Editing a nanobody against a Bacteroidota cAMP-binding domain

The target, a Bacteroidota protein annotated as a cAMP-binding domain of CRP or of a cAMP-dependent protein kinase regulatory subunit: MIDNFERFITSETACTKDEVKLICSLATEKKLRRRQLLMHEGEVCRFKAFVIKGLLRTYRTGDDGAEYNMRFAVENGWMLDTESYNSQLPSKYNIEALEDTAVLLWSRETMDKIFEAVPAFRSYSEKLKTSSHDANLNRILMNISYTAEEKYQEFVTSFPDVFRRIPLHMVASYLGVSRETLSRIRHAQLKRQKEFNDNGQQ

The starting nanobody (VHH): QVKLEESGGGLVQAGGSLRLSCAASGSTSGINSIGWFRQAPGKEREFVADIDWDDDRTYYADSVKGRFTIYRDNYKNTVYLQMNSLKPEDTAVYYCNAEKNAGDPVYWGQGTQVTVSS

In silico complex, binder last:
């Protein structure tokens, strides 16, 4: 489990092996069963989580009981509520395991000490923040300008591992389209693929 | 593989009610939802209703909201569609479907005819 983290961070950063071992030594391992919450809405997010194995989502429950999926993290992904983590105010979101999941956790205090001791890891964190910002801008553009069909195709292309591991209604929630619309799009695509295969065209 | 068996279709007068049943058997582990589509003569197959396996959350097409109710029994192997205030426009073959993950195949039943006379 921890060996996966060490290999990943060593490959993605300029951290030395000794620095990566220090970072790992300060982590707490936690296992979650499917549907167990890592964090409840209304709690303060006091950690960063790294997914060793499994799948996490961030979601909010609306007043109507609908769930609004904000983010997914698979293996080698990070998960936290950044707004709550930085402000130390209550989170608007739940963080939930969608499969049996194992994570490494660092408290905010521990992570601050790591950034002071390991500048290469701080640099990695800044790169992740930049990549996340760019991805969020692209998601805003998608929401403004894409049709439901284009949103669906973008999800399948960008998150094929998540797509294979979650139910369609969670994809619909993430894209901000109705379950009915996404079912129609998926059905139409399956029909076109069947017609293409039956005609023998490649 | 998942086998789905529909029942409960038939002929009913406008304003009447029917209850459709969908029994799931076979390799049912990993099912995330069971639902209903319908296909009227000369039209594309369209979504009607769906129920999530984990939390029983329900979804409905706008055309059936308030008239149709999807639910399942305590043993979670059978899904029902209670259809009230039926209209001639509801006449179609109703298909049960089962879905696992979004990237997995969709499983279909053979269909059951619902005919609403005016």
């Amino acid at each position: 489990m921890i060996d996966n983290f060490e290999r990943f961070i060593t490959s993605e950063t300029a951290c030395t092996k000794d620095e990566v071992k220090l970072i790992c030594s300060l982590a707490t391992e936690k296992k979650l069963r499917r549907r167990q919450l890592l964090m409840h809405e209304g709690e303060v997010c006091r950690f960063k989580a790294f997914v060793i194995k499994g799948l996490l989502r961030t979601y909010r429950t609306g007043d109507d009981g609908a769930e609004y999926n904000m983010r997914f993290a698979v293996e080698n992904g990070w998960m936290l509520d950044t707004e709550s983590y930085n402000s130390q105010l209550p989170s608007k979101y739940n963080i939930e395991a969608l499969e049996d999941t194992a994570v490494l956790l660092w408290s905010r205090e521990t992570m601050d000490k790591i950034f002071e001791a390991v500048p290469a890891f701080r640099s990695y964190s800044e790169k992740l923040k930049t990549s996340s910002h760019d991805a969020n801008l692209n998601r805003i553009l998608m929401n403004i300008s894409y049709t439901a069909e284009e949103k669906y195709q973008e999800f399948v292309t960008s998150f094929p591992d998540v797509f294979r591991r979650i139910p369609l209604h969670m994809v619909a929630s993430y894209l901000g389209v109705s379950r009915e619309t996404l079912s129609r799009i998926r059905h139409a695509q399956l029909k076109r693929q069947k017609e293409f295969n039956d005609n023998g065209q490649q | 593989q998942v086998k789905l068996e529909e029942s409960g279709g038939g002929l009913v007068q406008a304003g009447g009610s029917l209850r459709l049943s969908c029994a799931a058997s076979g390799s049912t582990s990993g099912i995330n939802s069971i639902g209903w589509f319908r296909q009227a003569p000369g039209k594309e197959r369209e979504f009607v209703a769906d129920i999530d396996w984990d939390d029983d959350r329900t979804y409905y097409a706008d055309s059936v909201k308030g008239r149709f109710t999807i639910y399942r029994d305590n043993y979670k192997n059978t899904v029902y569609l209670q259809m009230n205030s039926l209209k001639p426009e509801d006449t179609a073959v109703y298909y049960c479907n089962a879905e696992k993950n979004a990237g997995d195949p969709v499983y279909w039943g053979q269909g059951t005819q619902v005919t609403v006379s005016s």

The site is a mostly helical, arginine-rich stretch of the target from Phe163 to Lys191, plus nearby Arg34, Arg35 and Glu67. Numbering is sequential along each chain, with no antibody scheme. All structures and binding effects here come from a prediction model, not from bench experiments. Each mutant is built on the incumbent, the best design so far, and carries two edits, so their separate effects remain uncertain.

With S33G in CDR1 and E99D in CDR3, predicted affinity falls. Binder Ser33 only grazes target Arg179, whereas Glu99 forms salt bridges with target Arg179 and Arg186. Aspartate keeps the charge but may be too short to span them. The mutant has no reliable pose in which to check this.

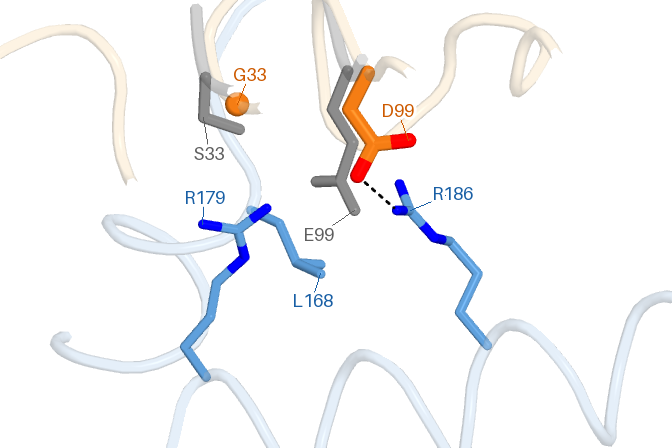
E99D and S33G beside target Leu168, Arg179 and Arg186, with old side chains gray, new ones orange and target residues blue. Dashes in these pictures mark polar contacts in a single prediction; a bond that most other predictions lack is treated as absent in the text.

D54T in CDR2 with P105R in CDR3 underperforms in silico. Binder Asp54 pairs with target Arg34 and Arg35, while neutral threonine merely brushes Arg34. Binder Pro105 hardly touches target Arg186, and its replacement finds no steady partner. Losing an acid and adding a base probably both suit this positive surface poorly.

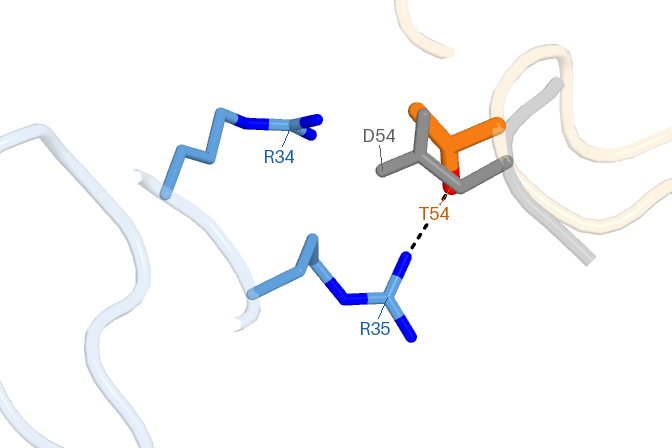
D54T with target Arg34 and Arg35.

The pair R57V (CDR2) and D104A (CDR3) is predicted to destabilize the complex greatly. Binder Arg57 hydrogen-bonds to the backbone of target Gly65, which a valine side chain cannot do. Binder Asp104 bonds to target Arg186 through its backbone, so alanine could in principle keep that bond, though it removes a negative charge. No dependable pose emerges.

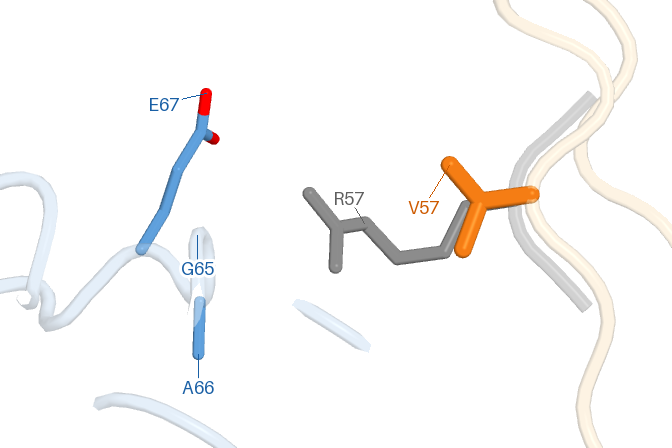
R57V with target Gly65, Ala66 and Glu67.

Under S33E in CDR1 and D52K in CDR2, the modelled interface deteriorates. Binder Ser33 is marginal, but Asp52 packs against and hydrogen-bonds to target His169. Lysine puts a long, positive side chain there, plausibly a poor match, although the mutant's placement is too uncertain to tell.

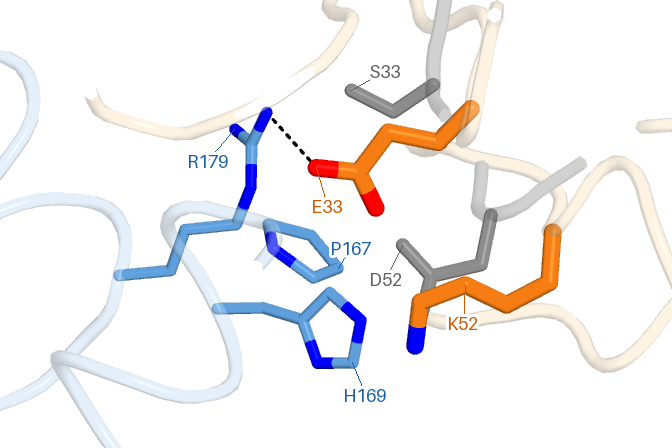
D52K and S33E with target Pro167, His169 and Arg179.

D55N and R57N, both in CDR2, outperform the incumbent in silico and are carried forward. Binder position 55 trades a faint touch on target Arg35 for one on His169, and position 57 loses its bond to target Gly65. Binder Phe47 gains packing on target Ser183, while Asp104 loses its backbone bond. These contacts do not really explain the gain, but they suggest neither lost bond is essential.

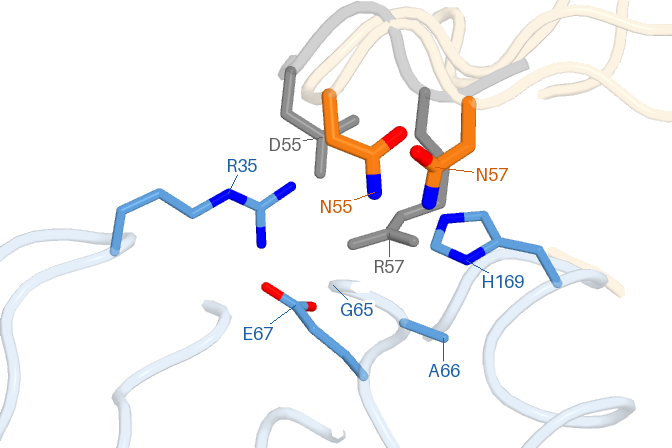
R57N and D55N with target Arg35, Gly65, Glu67 and His169.

Predicted affinity rises sharply with N101S and V106E in CDR3, and this mutant becomes the incumbent. Binder Ser101 keeps asparagine's bond to the target Arg164 backbone and its packing on Arg164 and Arg165, dropping only Ile166. Where binder Val106 rested on target Leu190, glutamate makes a salt bridge with Arg186 and a hydrogen bond to His187. Binder Asn32 also gains a bond to target Arg34. The added charge pairing is an appealing explanation, though the serine may contribute too.

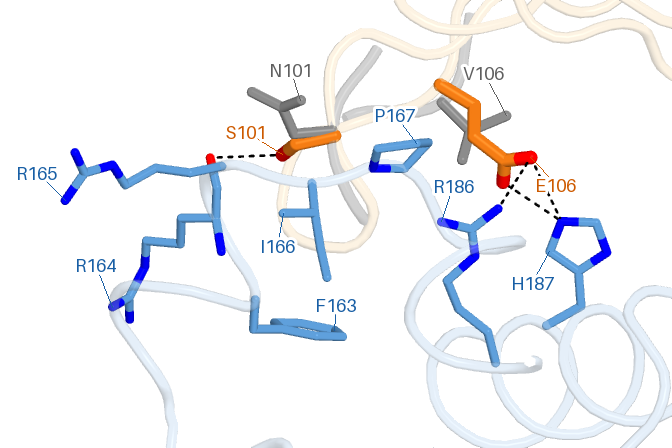
N101S and V106E with target Arg164, Arg165, Arg186 and His187.

N32Y in CDR1 with the reversion E106V in CDR3 underperforms by a wide margin in silico. Binder Asn32 bonds to target Arg34 and lies against Pro167, where tyrosine may be too bulky. Valine also cannot keep the polar contacts with target Arg186 and His187. The model cannot place this mutant with confidence.

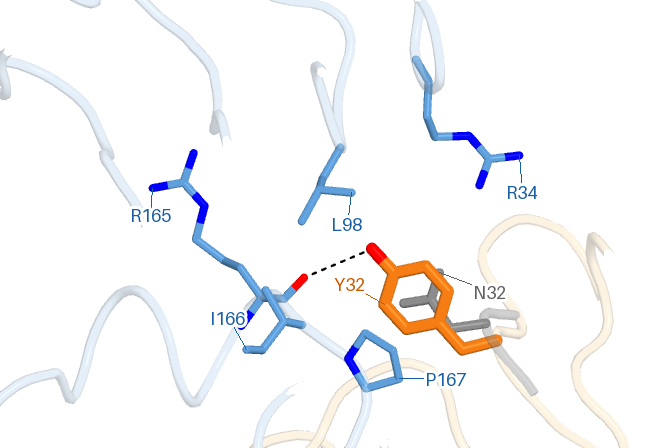
N32Y with target Arg34, Arg165 and Pro167.

Combining N32H in CDR1 with Y59L in CDR2 makes the modelled interface deteriorate badly. Histidine replaces the binder's small amide beside target Arg34 with a ring. Leucine lacks the hydroxyl and flat face with which binder Tyr59 bonds to target His169 and packs on His169 and Arg179. Either could matter, and the pose is unresolved.

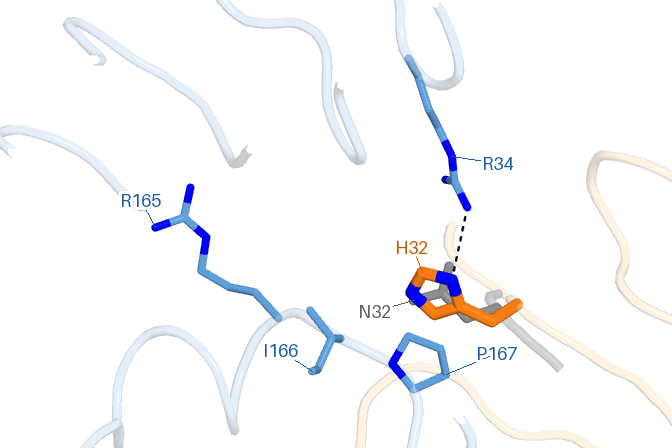
N32H with target Arg34, Ile166 and Pro167.

N55S in CDR2 and G103A in CDR3 are predicted to stabilize the complex, and both join the incumbent. Binder position 55 gives up a bond it had acquired to target Glu67 and now just skims Arg35. Binder Ala103 keeps glycine's backbone bond to target Phe163 and adds packing on Phe163 and Arg164, so its methyl may fill spare room. Binder Ala102 gains a backbone bond to target Phe163, and Glu44 a bond to target His187, while Phe37 and Glu106 lose some packing.

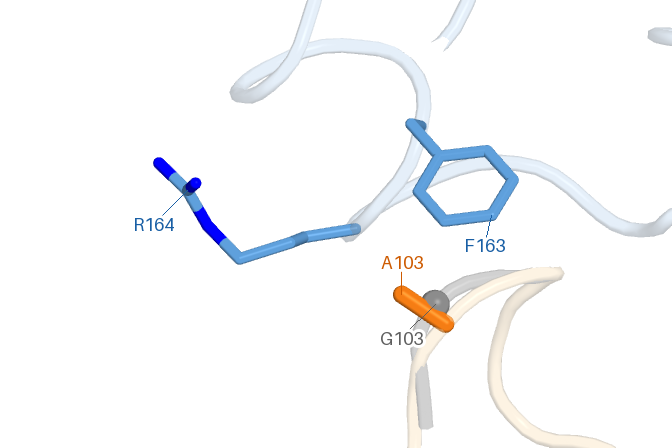
G103A with target Phe163 and Arg164.

For N32D in CDR1 plus D52S in CDR2, predicted affinity falls steeply. Binder Asp52 by now has a salt bridge with target Arg35 as well as its His169 contacts, and serine cannot supply that charge. Aspartate at binder position 32 looks reasonable beside target Arg34, yet the pair yields no trustworthy pose.

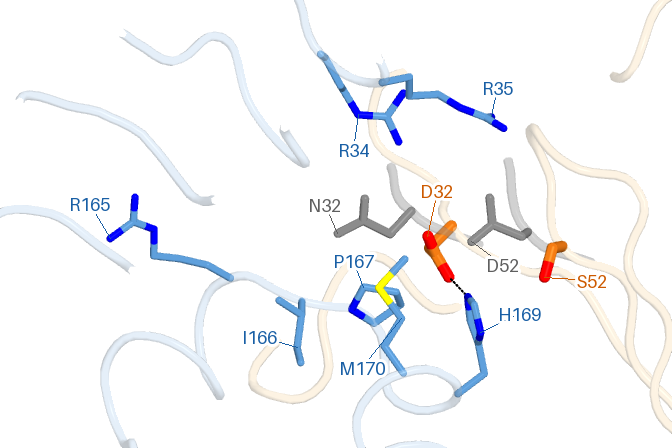
N32D and D52S with target Arg34, Arg35, Pro167 and His169.

D52T (CDR2) together with E99D (CDR3) is predicted to destabilize the complex severely. Threonine removes the charge facing target Arg35. Aspartate shortens binder Glu99, which now reaches the target Leu168 backbone as well as Arg179 and Arg186. The pose is uncertain, but reach may matter as much as charge.

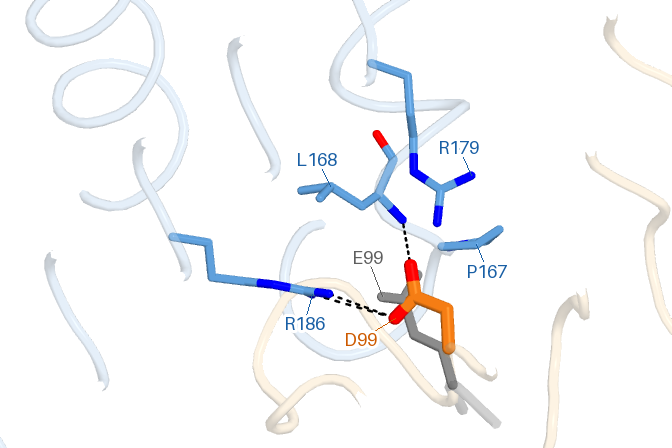
E99D with target Leu168, Arg179 and Arg186.

The mutant with Y59E in CDR2 and K100F in CDR3 underperforms in silico. Binder Glu59 still packs on target Arg179, but forms no salt bridge and loses tyrosine's hold on His169. Binder position 100 scarcely meets target Arg165 either way, and Ala102 loses its backbone bond to target Phe163. An extra acid apparently cannot stand in for the ring.

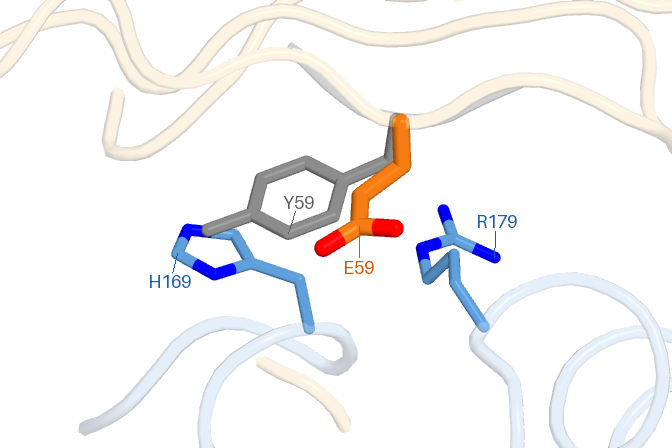
Y59E with target His169 and Arg179.

The modelled interface deteriorates markedly with S55T in CDR2 and S101K in CDR3. Local contacts change little: binder position 55 still grazes target Arg35, and 101 still packs on target Arg164 and Arg165. Farther away, binder Glu44 loses target His187 and Lys191, and Phe47 loses target Ser183, despite small gains in CDR3. Lysine between arginines may shift the whole binder.

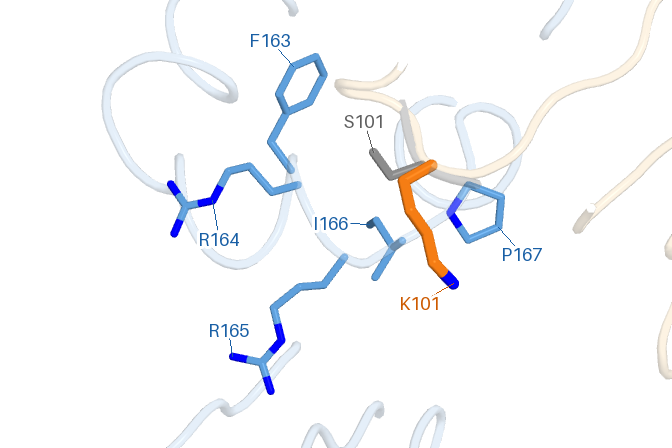
S101K with target Arg164, Arg165 and Ile166.

I31D in CDR1 and S101I in CDR3 send predicted affinity far down, leaving no credible pose. Binder Ile31 has only a glancing contact with target Arg34, but may support its own loop. Isoleucine at binder position 101 could crowd target Arg164 and Arg165, where serine fits.

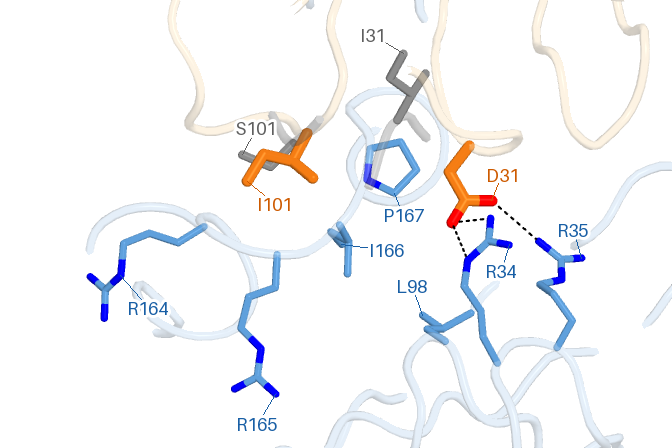
S101I and I31D with target Arg34, Arg164 and Arg165.

With D52N in CDR2 and S101K in CDR3, the mutant greatly underperforms in silico and has no settled pose. Asparagine preserves the shape of binder Asp52 but not its charge toward target Arg35. Lysine again brings positive charge to target Arg164 and Arg165, so electrostatics may count against both edits.

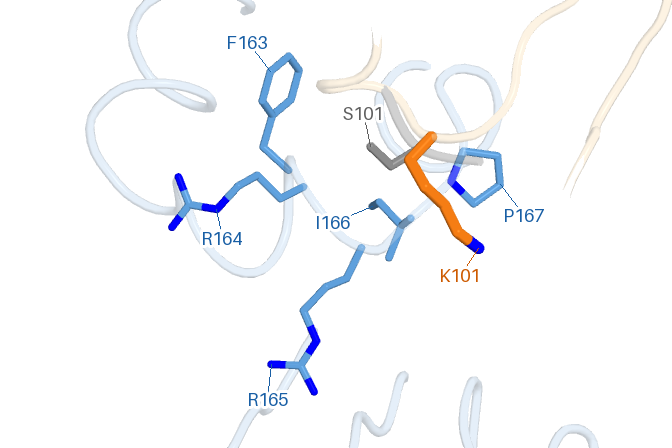
S101K with target Phe163, Arg164 and Arg165.

I31V in CDR1 with S101T in CDR3 is predicted to destabilize the complex strongly. One edit trims a carbon from a binder residue that barely meets target Arg34, and the other adds one against target Arg164 and Arg165. Branching at 101 may be awkward, but without a firm pose the contacts do not account for so large an effect.

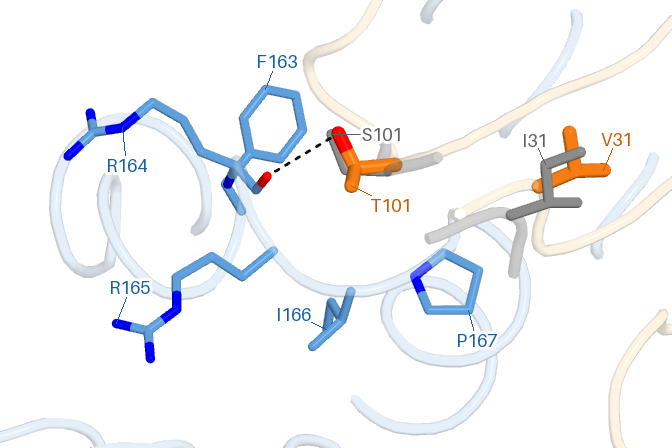
S101T and I31V with target Arg164, Arg165 and Pro167.

Predicted affinity falls heavily under N32E in CDR1 and E99I in CDR3. Glutamate lengthens the binder side chain lying against target Pro167, and isoleucine cannot make the salt bridges with target Arg179 and Arg186. The latter seems the likelier cause, although no reliable pose supports it.

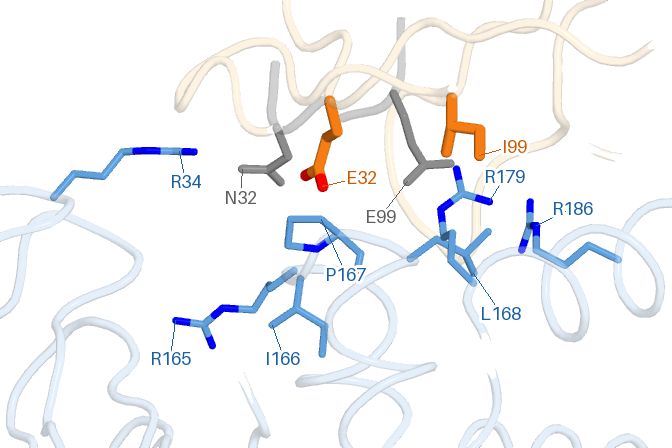
N32E and E99I with target Arg34, Pro167, Arg179 and Arg186.

With D52H and Y59F, both in CDR2, the modelled interface deteriorates substantially. Both new rings pack on target His169, but neither hydrogen-bonds to it. Binder positions 52 and 54 lose their salt bridges with target Arg35, and position 59 loses its packing on target Arg179. Packing alone seems insufficient around this histidine.

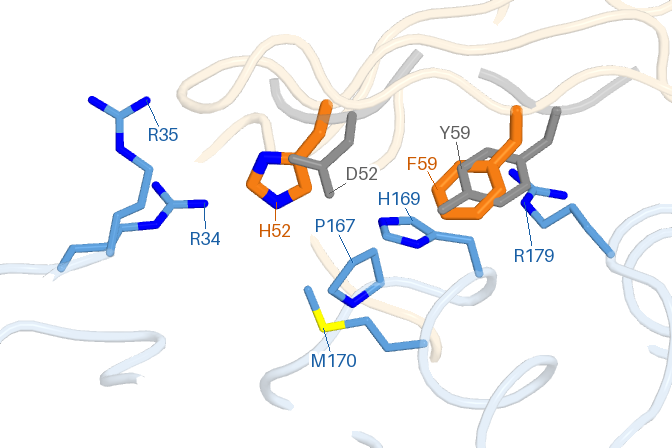
D52H and Y59F with target Arg35, His169 and Arg179.

The best design overall carries D55S, R57N, N101S, G103A and V106E. It far outperforms the start in silico, with a confidently modelled interface.

Its sequence: QVKLEESGGGLVQAGGSLRLSCAASGSTSGINSIGWFRQAPGKEREFVADIDWDSDNTYYADSVKGRFTIYRDNYKNTVYLQMNSLKPEDTAVYYCNAEKSAADPEYWGQGTQVTVSS

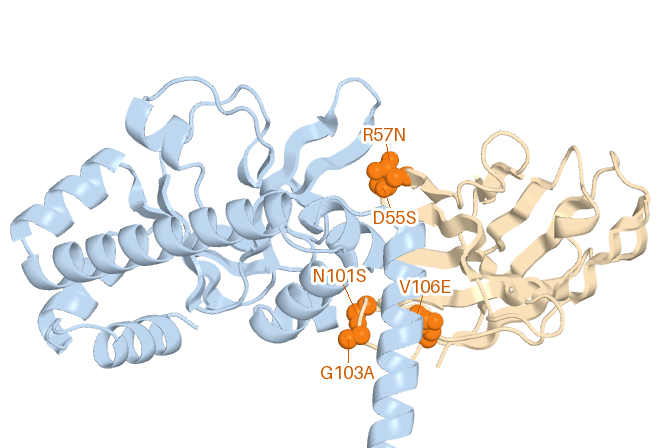
The whole final complex, target pale blue and binder pale orange, with side chains that differ from the start as orange spheres.

The predictions favor a binder that meets this target's positive charges with well-placed acids: Asp52 and Asp54 at target Arg35 and Arg34, Asp50 at Arg179, full-length Glu99 between Arg179 and Arg186, and Glu44 at His187 and Lys191. Glu106 arrives with the largest predicted gain, but is not among the final design's main contacts, so its role is less certain.

They also favor hydrogen bonds from binder Asp52 and Tyr59 to target His169, binder Asn32 against target Arg34 and Pro167, and neutral Asn57, which ends up bonded to target Glu67. Framework Phe47 covers target Arg179, Glu180 and Ser183. Small residues at binder positions 101 to 103 appear to let CDR3 lie close along target Phe163 to Leu168, with the two alanines bonding through their backbones.

Bearing in mind that every edit has a partner, the predictions argue against neutralizing the acids at binder positions 52, 54 and 99, shortening Glu99, replacing Asn32 or Tyr59, putting branched or long side chains at 101, and adding positive charge near the target's arginines.